The starting design was a nanobody directed against a gp53-like domain-containing protein from Pseudomonas fluorescens.

Target sequence: MAANGWRLDKATGLLEQWGSGFCGAESTSAAIDFPTPFAEVYNCFGNKVTPNNQDNDGNASGALAISATQYQLFNDSFTFGATIHWRALGKAPGY

Starting nanobody: EVQLVESGGGLVQAGGSLRLSCVASGISIRRALLAWYRQPPGNERDWVATIFRRSPNYADSVKGRFTVSRDNAKNTLYLQMNSLEPEDTATYYCWDLRYRIWGQGTLVTVSS

Structure prediction before any mutation:
């Protein structure tokens, strides 16, 4: 199982995907392809990793599905970039 | 009550420019993640650009030609579209992540 990956429940067509990436302070990432395309994204969310520092900003960071095939990371910390861990759920193609 | 209202669309010849506006009411755009999408005739809605704080990102098809910006004092998101091509013909929508809302759209038609 890779650090970025996906799992398809063939009985239902439920597709789960996951990953992580870096997002700079007060920014969004470029568009990033999902490991495999969805037909429809139900949810996409993420959280930043702050292992040795308290998040001083306490602000919005996460992931946003911008289409069925791509997502962006976003990070509202004014001081630090962060690794964002993300998950997405949705419908696989062909279901 | 939260609303987004797009304006500035119209008919323009290829190579021309337009500036779209999206005025928000009922919310502040100051810390919002905002996006522009477009729906070409007979096609699905495509992502165009995202802006968060001062960090814009663009779809490859518009990079270098379109610029997204915002004016917090006017609570308005802008899309400056230059070097327009017939493939840019679409209804353009603004979108806010927090409320997951769309505006009514503004039609841009680019003639060859």
């Amino acid at each position: 199982m890779a650090a970025n990956g996906w799992r398809l429940d063939k009985a239902t067509g439920l597709l789960e995907q996951w990953g992580s990436g870096f997002c700079g302070a007060e920014s969004t990432s470029a568009a990033i392809d999902f490991p495999t395309p969805f037909a429809e994204v139900y949810n996409c969310f993420g959280n930043k990793v702050t292992p040795n520092n308290q998040d001083n900003d306490g602000n919005a960071s996460g992931a946003l599905a911008i289409s069925a095939t791509q997502y962006q990371l976003f990070n509202d910390s004014f001081t630090f970039g962060a690794t964002i861990h993300w998950r997405a759920l949705g419908k696989a193609p062909g279901y | 009550e939260v609303q987004l209202v797009e304006s500035g669309g119209g008919l323009v010849q290829a190579g021309g420019s337009l500036r779209l506006s999206c005025v928000a009411s009922g919310i502040s755009i100051r810390r919002a993640l905002l996006a522009w999408y477009r729906q070409p005739p007979g096609n699905e809605r495509d992502w165009v650009a995202t802006i968060f704080r001062r960090s814009p990102n663009y779809a490859d098809s518009v990079k270098g030609r379109f610029t997204v910006s915002r004016d917090n004092a006017k609570n308005t998101l802008y899309l400056q579209m230059n070097s327009l091509e017939p493939e840019d013909t679409a209804t353009y929508y603004c979108w806010d992540l927090r409320y997951r809302i769309w505006g009514q759209g503004t039609l841009v038609t680019v003639s060859s």

Residues are numbered sequentially along each chain, without an antibody numbering scheme. All structures and outcomes here were computed, and none was tested experimentally.

The nanobody's CDR2 lay along target residues E26 to A30 and reached Q72 and F74 to D76. Binder L33, W95 and L97 covered the hydrophobic strand residues L64 and F74 of the target, framework Y37 and W47 met target I66, and binder R31 formed a salt bridge with target D76. Each step was compared with the reference, the best design up to that point.

## Step 1: F52->Y/N57->G

Binder F52 packed against target T28, F74, N75 and D76, while binder N57 hydrogen-bonded to the backbone of target T28 to A30. The change was predicted to hurt binding severely, and no reliable pose emerged. Glycine would forfeit side-chain hydrogen bonds and tyrosine might bury a hydroxyl, but their effects were not separated.

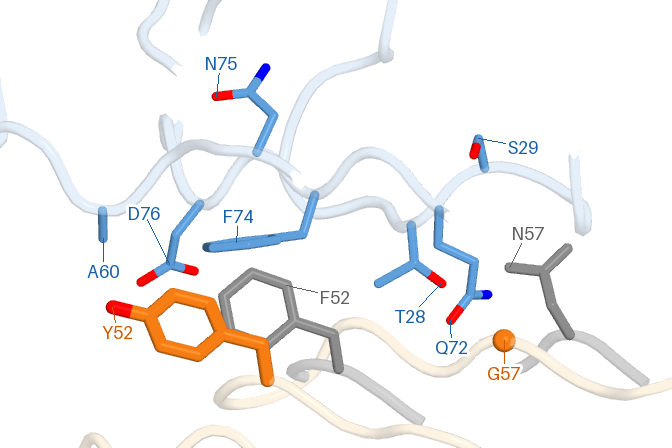
F52->Y/N57->G near target T28, S29 and F74, with old side chains gray, new ones orange and target residues blue. Dashes in these pictures mark polar contacts in a single prediction; the text follows the consensus of the predictions, so the two can differ.

## Step 2: T50->F/F52->Y/R53->K/N57->F

Besides F52 and N57, this step replaced binder T50, hydrogen-bonded to target Q72, and R53, salt-bridged to target E26 and D76. In short, much worse binding was expected. The complex could not be modelled with confidence, perhaps because aromatic rings displaced two small hydrogen-bonding groups.

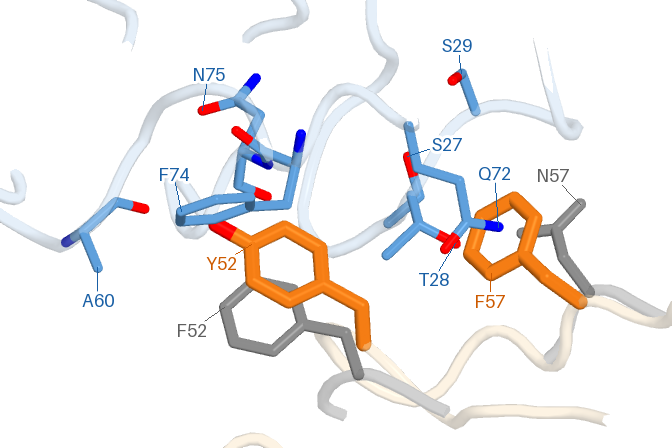
F52->Y and N57->F laid onto the earlier pose, near target T28, S29, Q72 and F74.

## Step 3: S55->V

Binder S55 rested on target S27 and hydrogen-bonded to the backbone of target T28. The substitution probably impaired binding, and the placement became uncertain. Valine is branched and lacks a hydroxyl, which may suit this polar strand poorly.

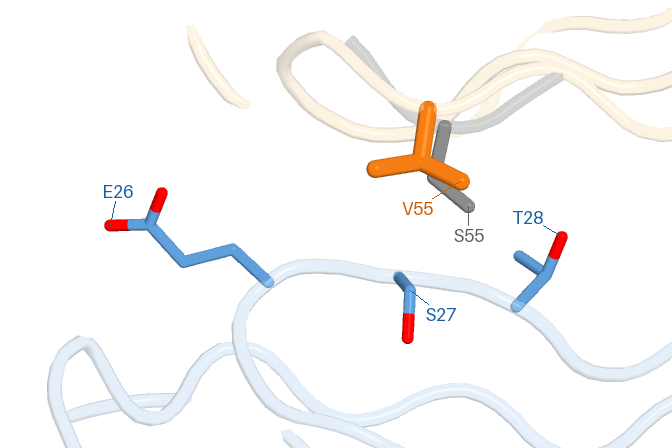
S55->V beside target E26, S27 and T28.

## Step 4: I29->V/R53->K/N57->H/L97->F

Binder I29 had no steady contact, R53 paired with target E26 and D76, N57 bonded to target T28 to A30, and L97 touched target F74. With these substitutions, predicted affinity rose, and the variant became the reference.

Binder K53 kept both salt bridges. H57 retained hydrogen bonds to target T28 and S29 and packed along T28 to A30, while binder F97 covered target L64 and I66. Binder F52 traded target F74 and N75 for E26 and S27, and binder R31 lost its salt bridge. Added packing with polar contacts largely preserved may explain the gain, though no single substitution could be credited.

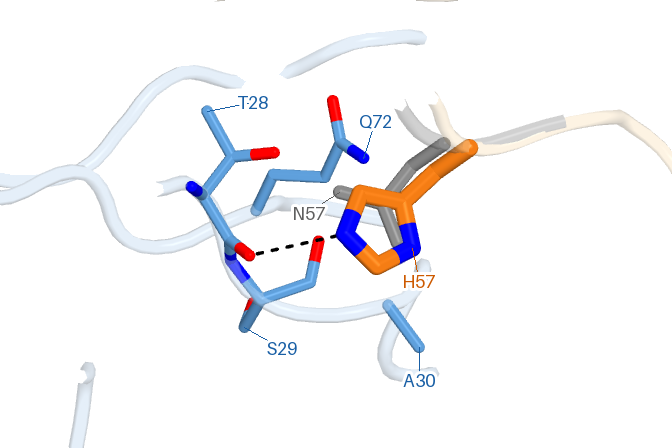
N57->H beside target T28, S29, A30 and Q72.

## Step 5: F52->L

Binder F52 now lay against target E26, S27, T28 and D76. The mutant looked about equivalent in the prediction and was not adopted. Leucine reached only target E26 and S27, and the pose shifted. Binder Y37 exchanged its bond to target I66 for one to Q72, and binder E44 met target S67, while binder L33 left target L64 and binder W47 left target A31. The new contacts may have offset the losses.

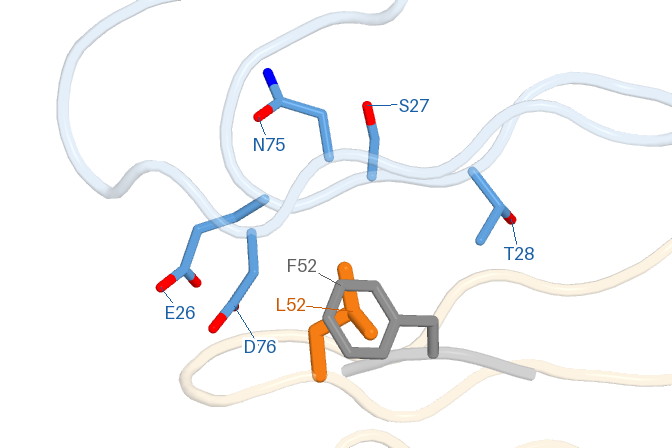
F52->L near target E26, S27, T28 and D76.

## Step 6: F52->I/S55->L/H57->P/F97->L

Binder F52, S55 and H57 together lined target E26 to A30, and binder F97 covered target L64 and I66. The change was computed to hurt binding greatly, leaving no dependable pose. Leucine and proline cannot replace the side-chain hydrogen bonds of serine and histidine, which was one plausible cause.

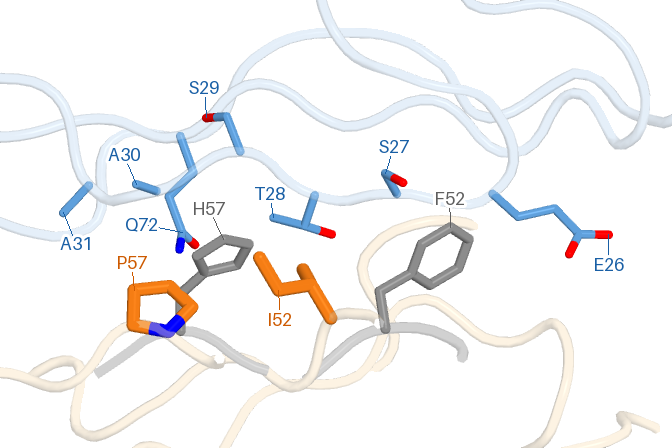
H57->P and F52->I along target E26 to A31.

## Step 7: R100->N

Binder R100, in CDR3, had no steady contact with the target. The forecast was better binding, and N100 entered the reference.

Asparagine made no steady contact either. Elsewhere, binder R54 gained packing and a backbone-to-backbone hydrogen bond with target E26. Binder F52 regained target F74 but left E26, and binder F97 left target I66. Any benefit was presumably indirect, and the contacts did not reveal how it arose.

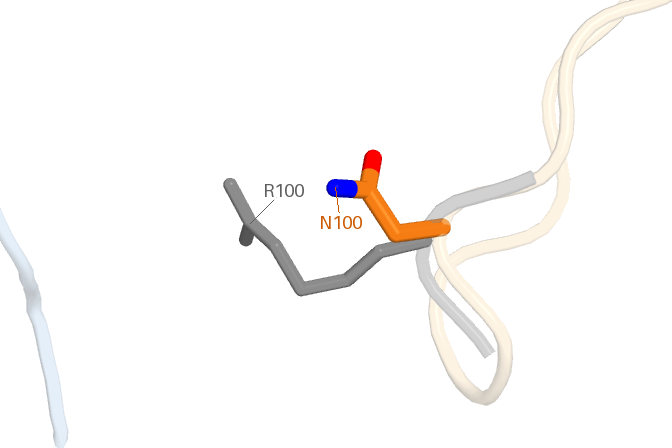
R100->N, with no target residue close enough to draw.

## Step 8: L33->A/R54->Y/S55->D/F97->I

Binder L33 and F97 both packed on target L64 and F74. Binder R54 held target E26 through its backbone and a salt bridge, and binder S55 only grazed target E26 to T28. These substitutions probably impaired binding severely, and no credible pose was obtained. They may have thinned the hydrophobic cover while making the loop less favorably charged near target E26.

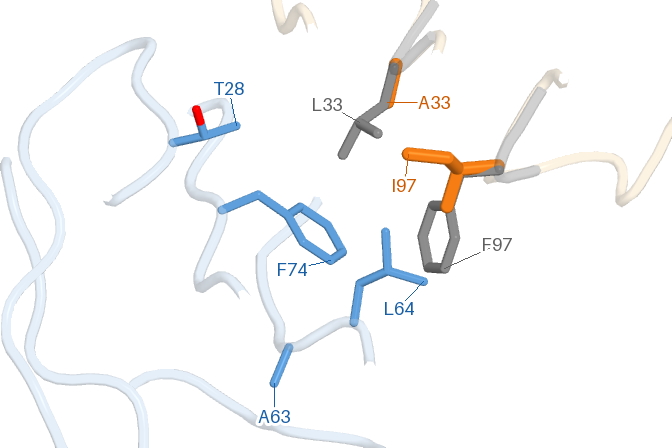
F97->I and L33->A near target L64 and F74.

## Step 9: L33->W/T50->Y

Binder L33 sat on target L64 and F74, and binder T50 bonded to target Q72. With this pair, predicted affinity fell sharply, and the nanobody had no well-defined placement. The two large rings may have crowded the target's strands.

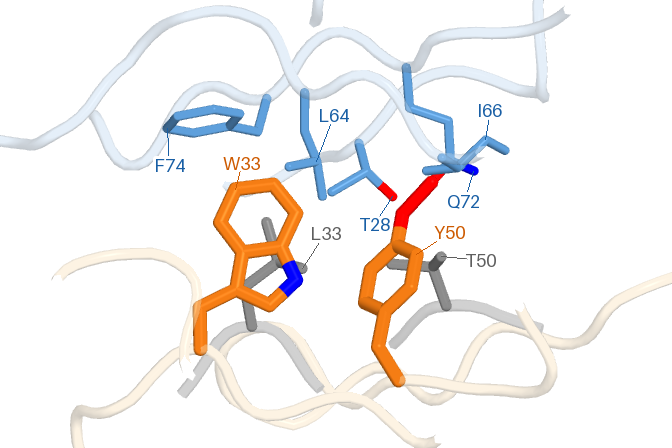
L33->W/T50->Y near target L64, Q72 and F74.

## Step 10: L33->E/R54->P

This step replaced binder L33, on the target's hydrophobic patch, and R54, the partner of target E26. The modelled mutant looked like a large setback and lacked a trustworthy pose. Glutamate would put a charge against nonpolar side chains, and proline has neither a positive charge nor a backbone NH. Either could have been responsible.

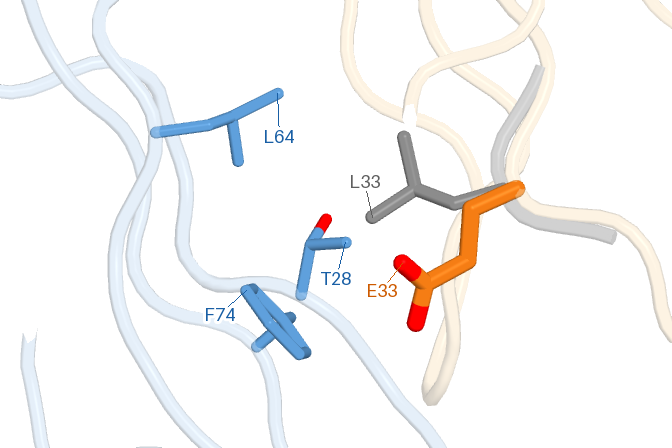
L33->E laid onto the earlier pose, near target T28, L64 and F74.

## Step 11: K53->D/S55->T

Binder K53 packed on target E26 and formed a salt bridge with target D76, while binder S55 lightly touched target E26 to T28. The change was predicted to hurt binding badly, and no pose was convincing. Repulsion between aspartate and the two acidic residues was a likely cause, although threonine's branching may have contributed.

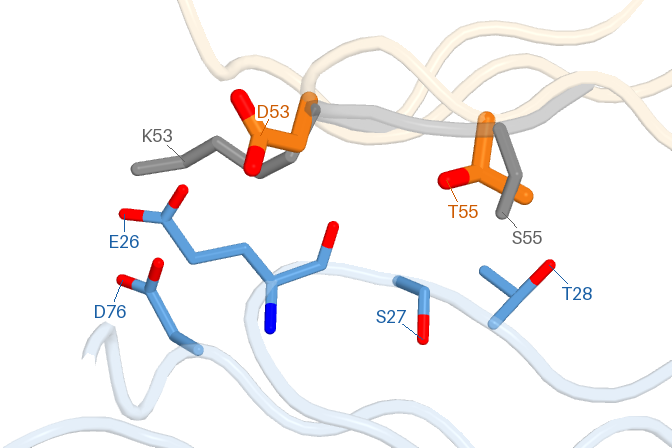
K53->D/S55->T laid onto the earlier pose, near target E26, T28 and D76.

## Step 12: R54->W

Binder R54 engaged target E26 through packing, a backbone hydrogen bond and a salt bridge. In brief, worse binding was expected. Tryptophan only brushed target E26, suggesting that a bulky neutral ring could not replace a flexible cation here.

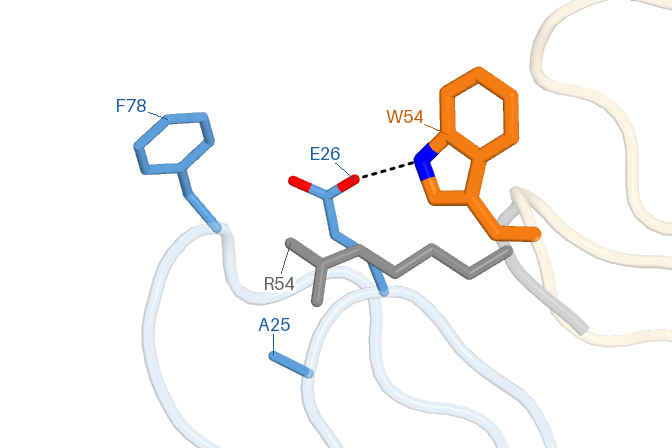
R54->W near target A25, E26 and F78.

## Step 13: F52->W

Binder F52 contacted target S27, T28, F74 and D76. The substitution probably impaired binding. Tryptophan kept those partners and added target N75, and binder S55 gained a hydrogen bond to target T28, but binder R54 no longer packed on target E26. The larger ring may have disturbed the loop, although the contacts did not clearly explain the decline.

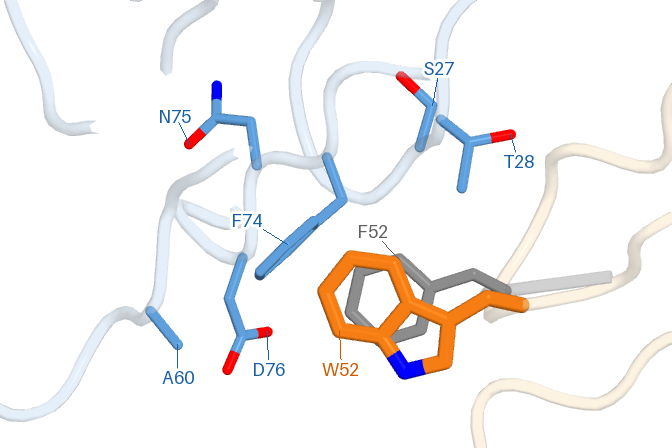
F52->W among target S27, T28, F74, N75 and D76.

## Step 14: H57->L

Binder H57 hydrogen-bonded to the backbone of target T28 and packed along T28 to A30. With leucine, computed affinity dropped steeply, and no reliable pose remained. As the only substitution, it suggested that this site needed a hydrogen-bonding side chain as well as packing.

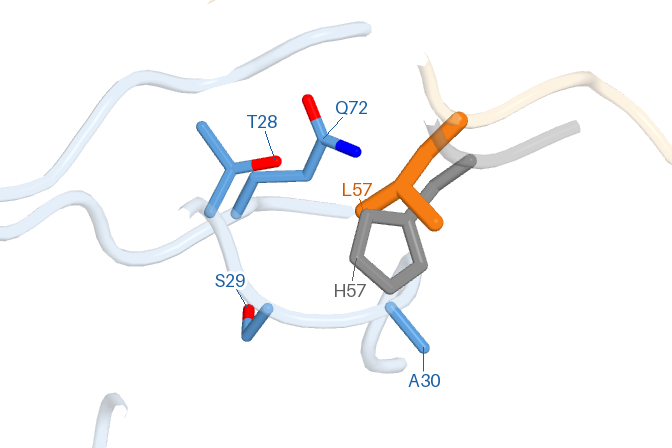
H57->L beside target T28, S29 and A30.

## Step 15: L33->M/T50->V/R54->F/H57->T

Binder L33 touched target L64 and F74, while binder T50, R54 and H57 made polar contacts with target Q72, E26 and T28, respectively. The mutant looked far poorer in the prediction and could not be placed with confidence. Valine and phenylalanine removed polar groups, and threonine may have been too short to replace histidine, but the causes could not be separated.

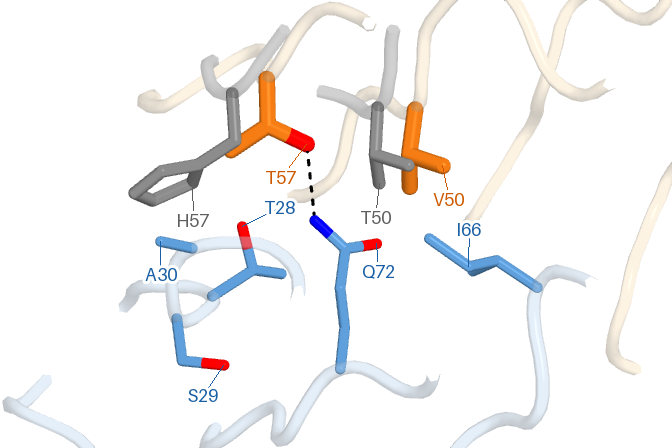
H57->T and T50->V near target T28, S29, A30 and Q72.

## Step 16: P56->T/Y99->H

Neither binder P56 in CDR2 nor Y99 in CDR3 touched the target steadily. The change was predicted to help binding, and both substitutions were kept. The new residues also lacked steady contacts, but binder F52 regained target E26 and binder S55 gained a hydrogen bond to target T28. Removing proline may have let CDR2 settle, though Y99->H could also have contributed.

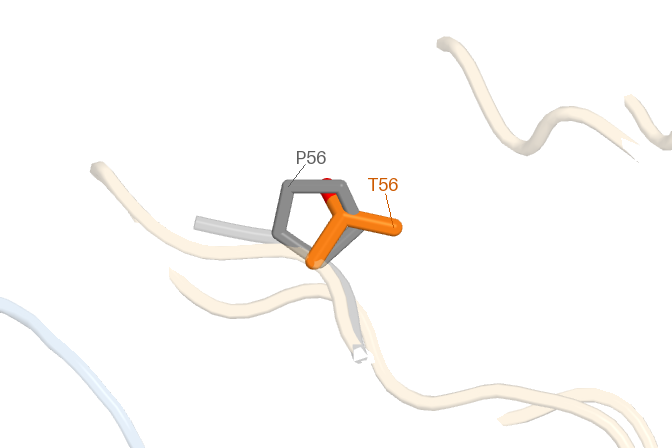
P56->T, with no target residue close enough to draw.

## The final design and the target's preferences

The best design came from step 16 and carried I29->V/R53->K/P56->T/N57->H/L97->F/Y99->H/R100->N. It had a confidently modelled interface and was predicted to bind far better than the starting design.

Final nanobody: EVQLVESGGGLVQAGGSLRLSCVASGISVRRALLAWYRQPPGNERDWVATIFKRSTHYADSVKGRFTVSRDNAKNTLYLQMNSLEPEDTATYYCWDFRHNIWGQGTLVTVSS

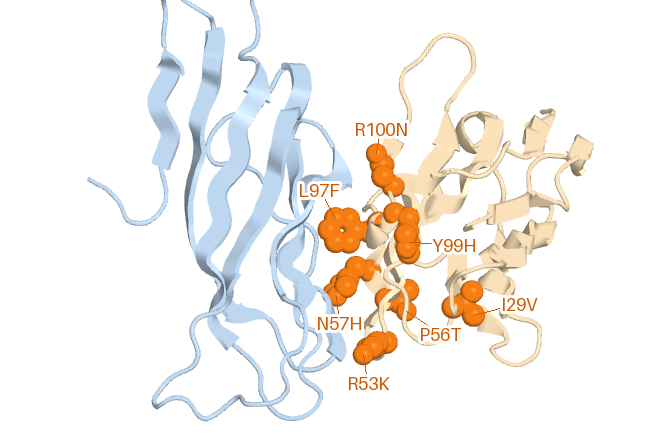
The final complex, with the target pale blue, the binder pale orange and side chains that differ from the start as orange spheres.

The predictions favored a CDR2 matched to the polar stretch from target E26 to A30. This meant cations at binder 53 and 54 facing target D76 and E26, a small serine at 55, and a hydrogen-bonding residue at 57, namely histidine or the original asparagine. At binder 52, phenylalanine fitted, leucine was tolerated with a shifted pose, and tryptophan fared worse.

Target L64 and F74 were covered by hydrophobic binder L33, W95 and F97. Binder T50 bonded to target Q72, and framework Y37 and W47 held target I66. Support for these positions was less direct, since they were changed only in combination or not at all.

The predictions argued against nonpolar replacements at binder 54, 55 and 57 and, less certainly, against an acid at 53, a charge at 33, or large rings at 33 and 50. They also favored changes just outside the contact surface, N100 and the T56/H99 pair, which appeared to work indirectly.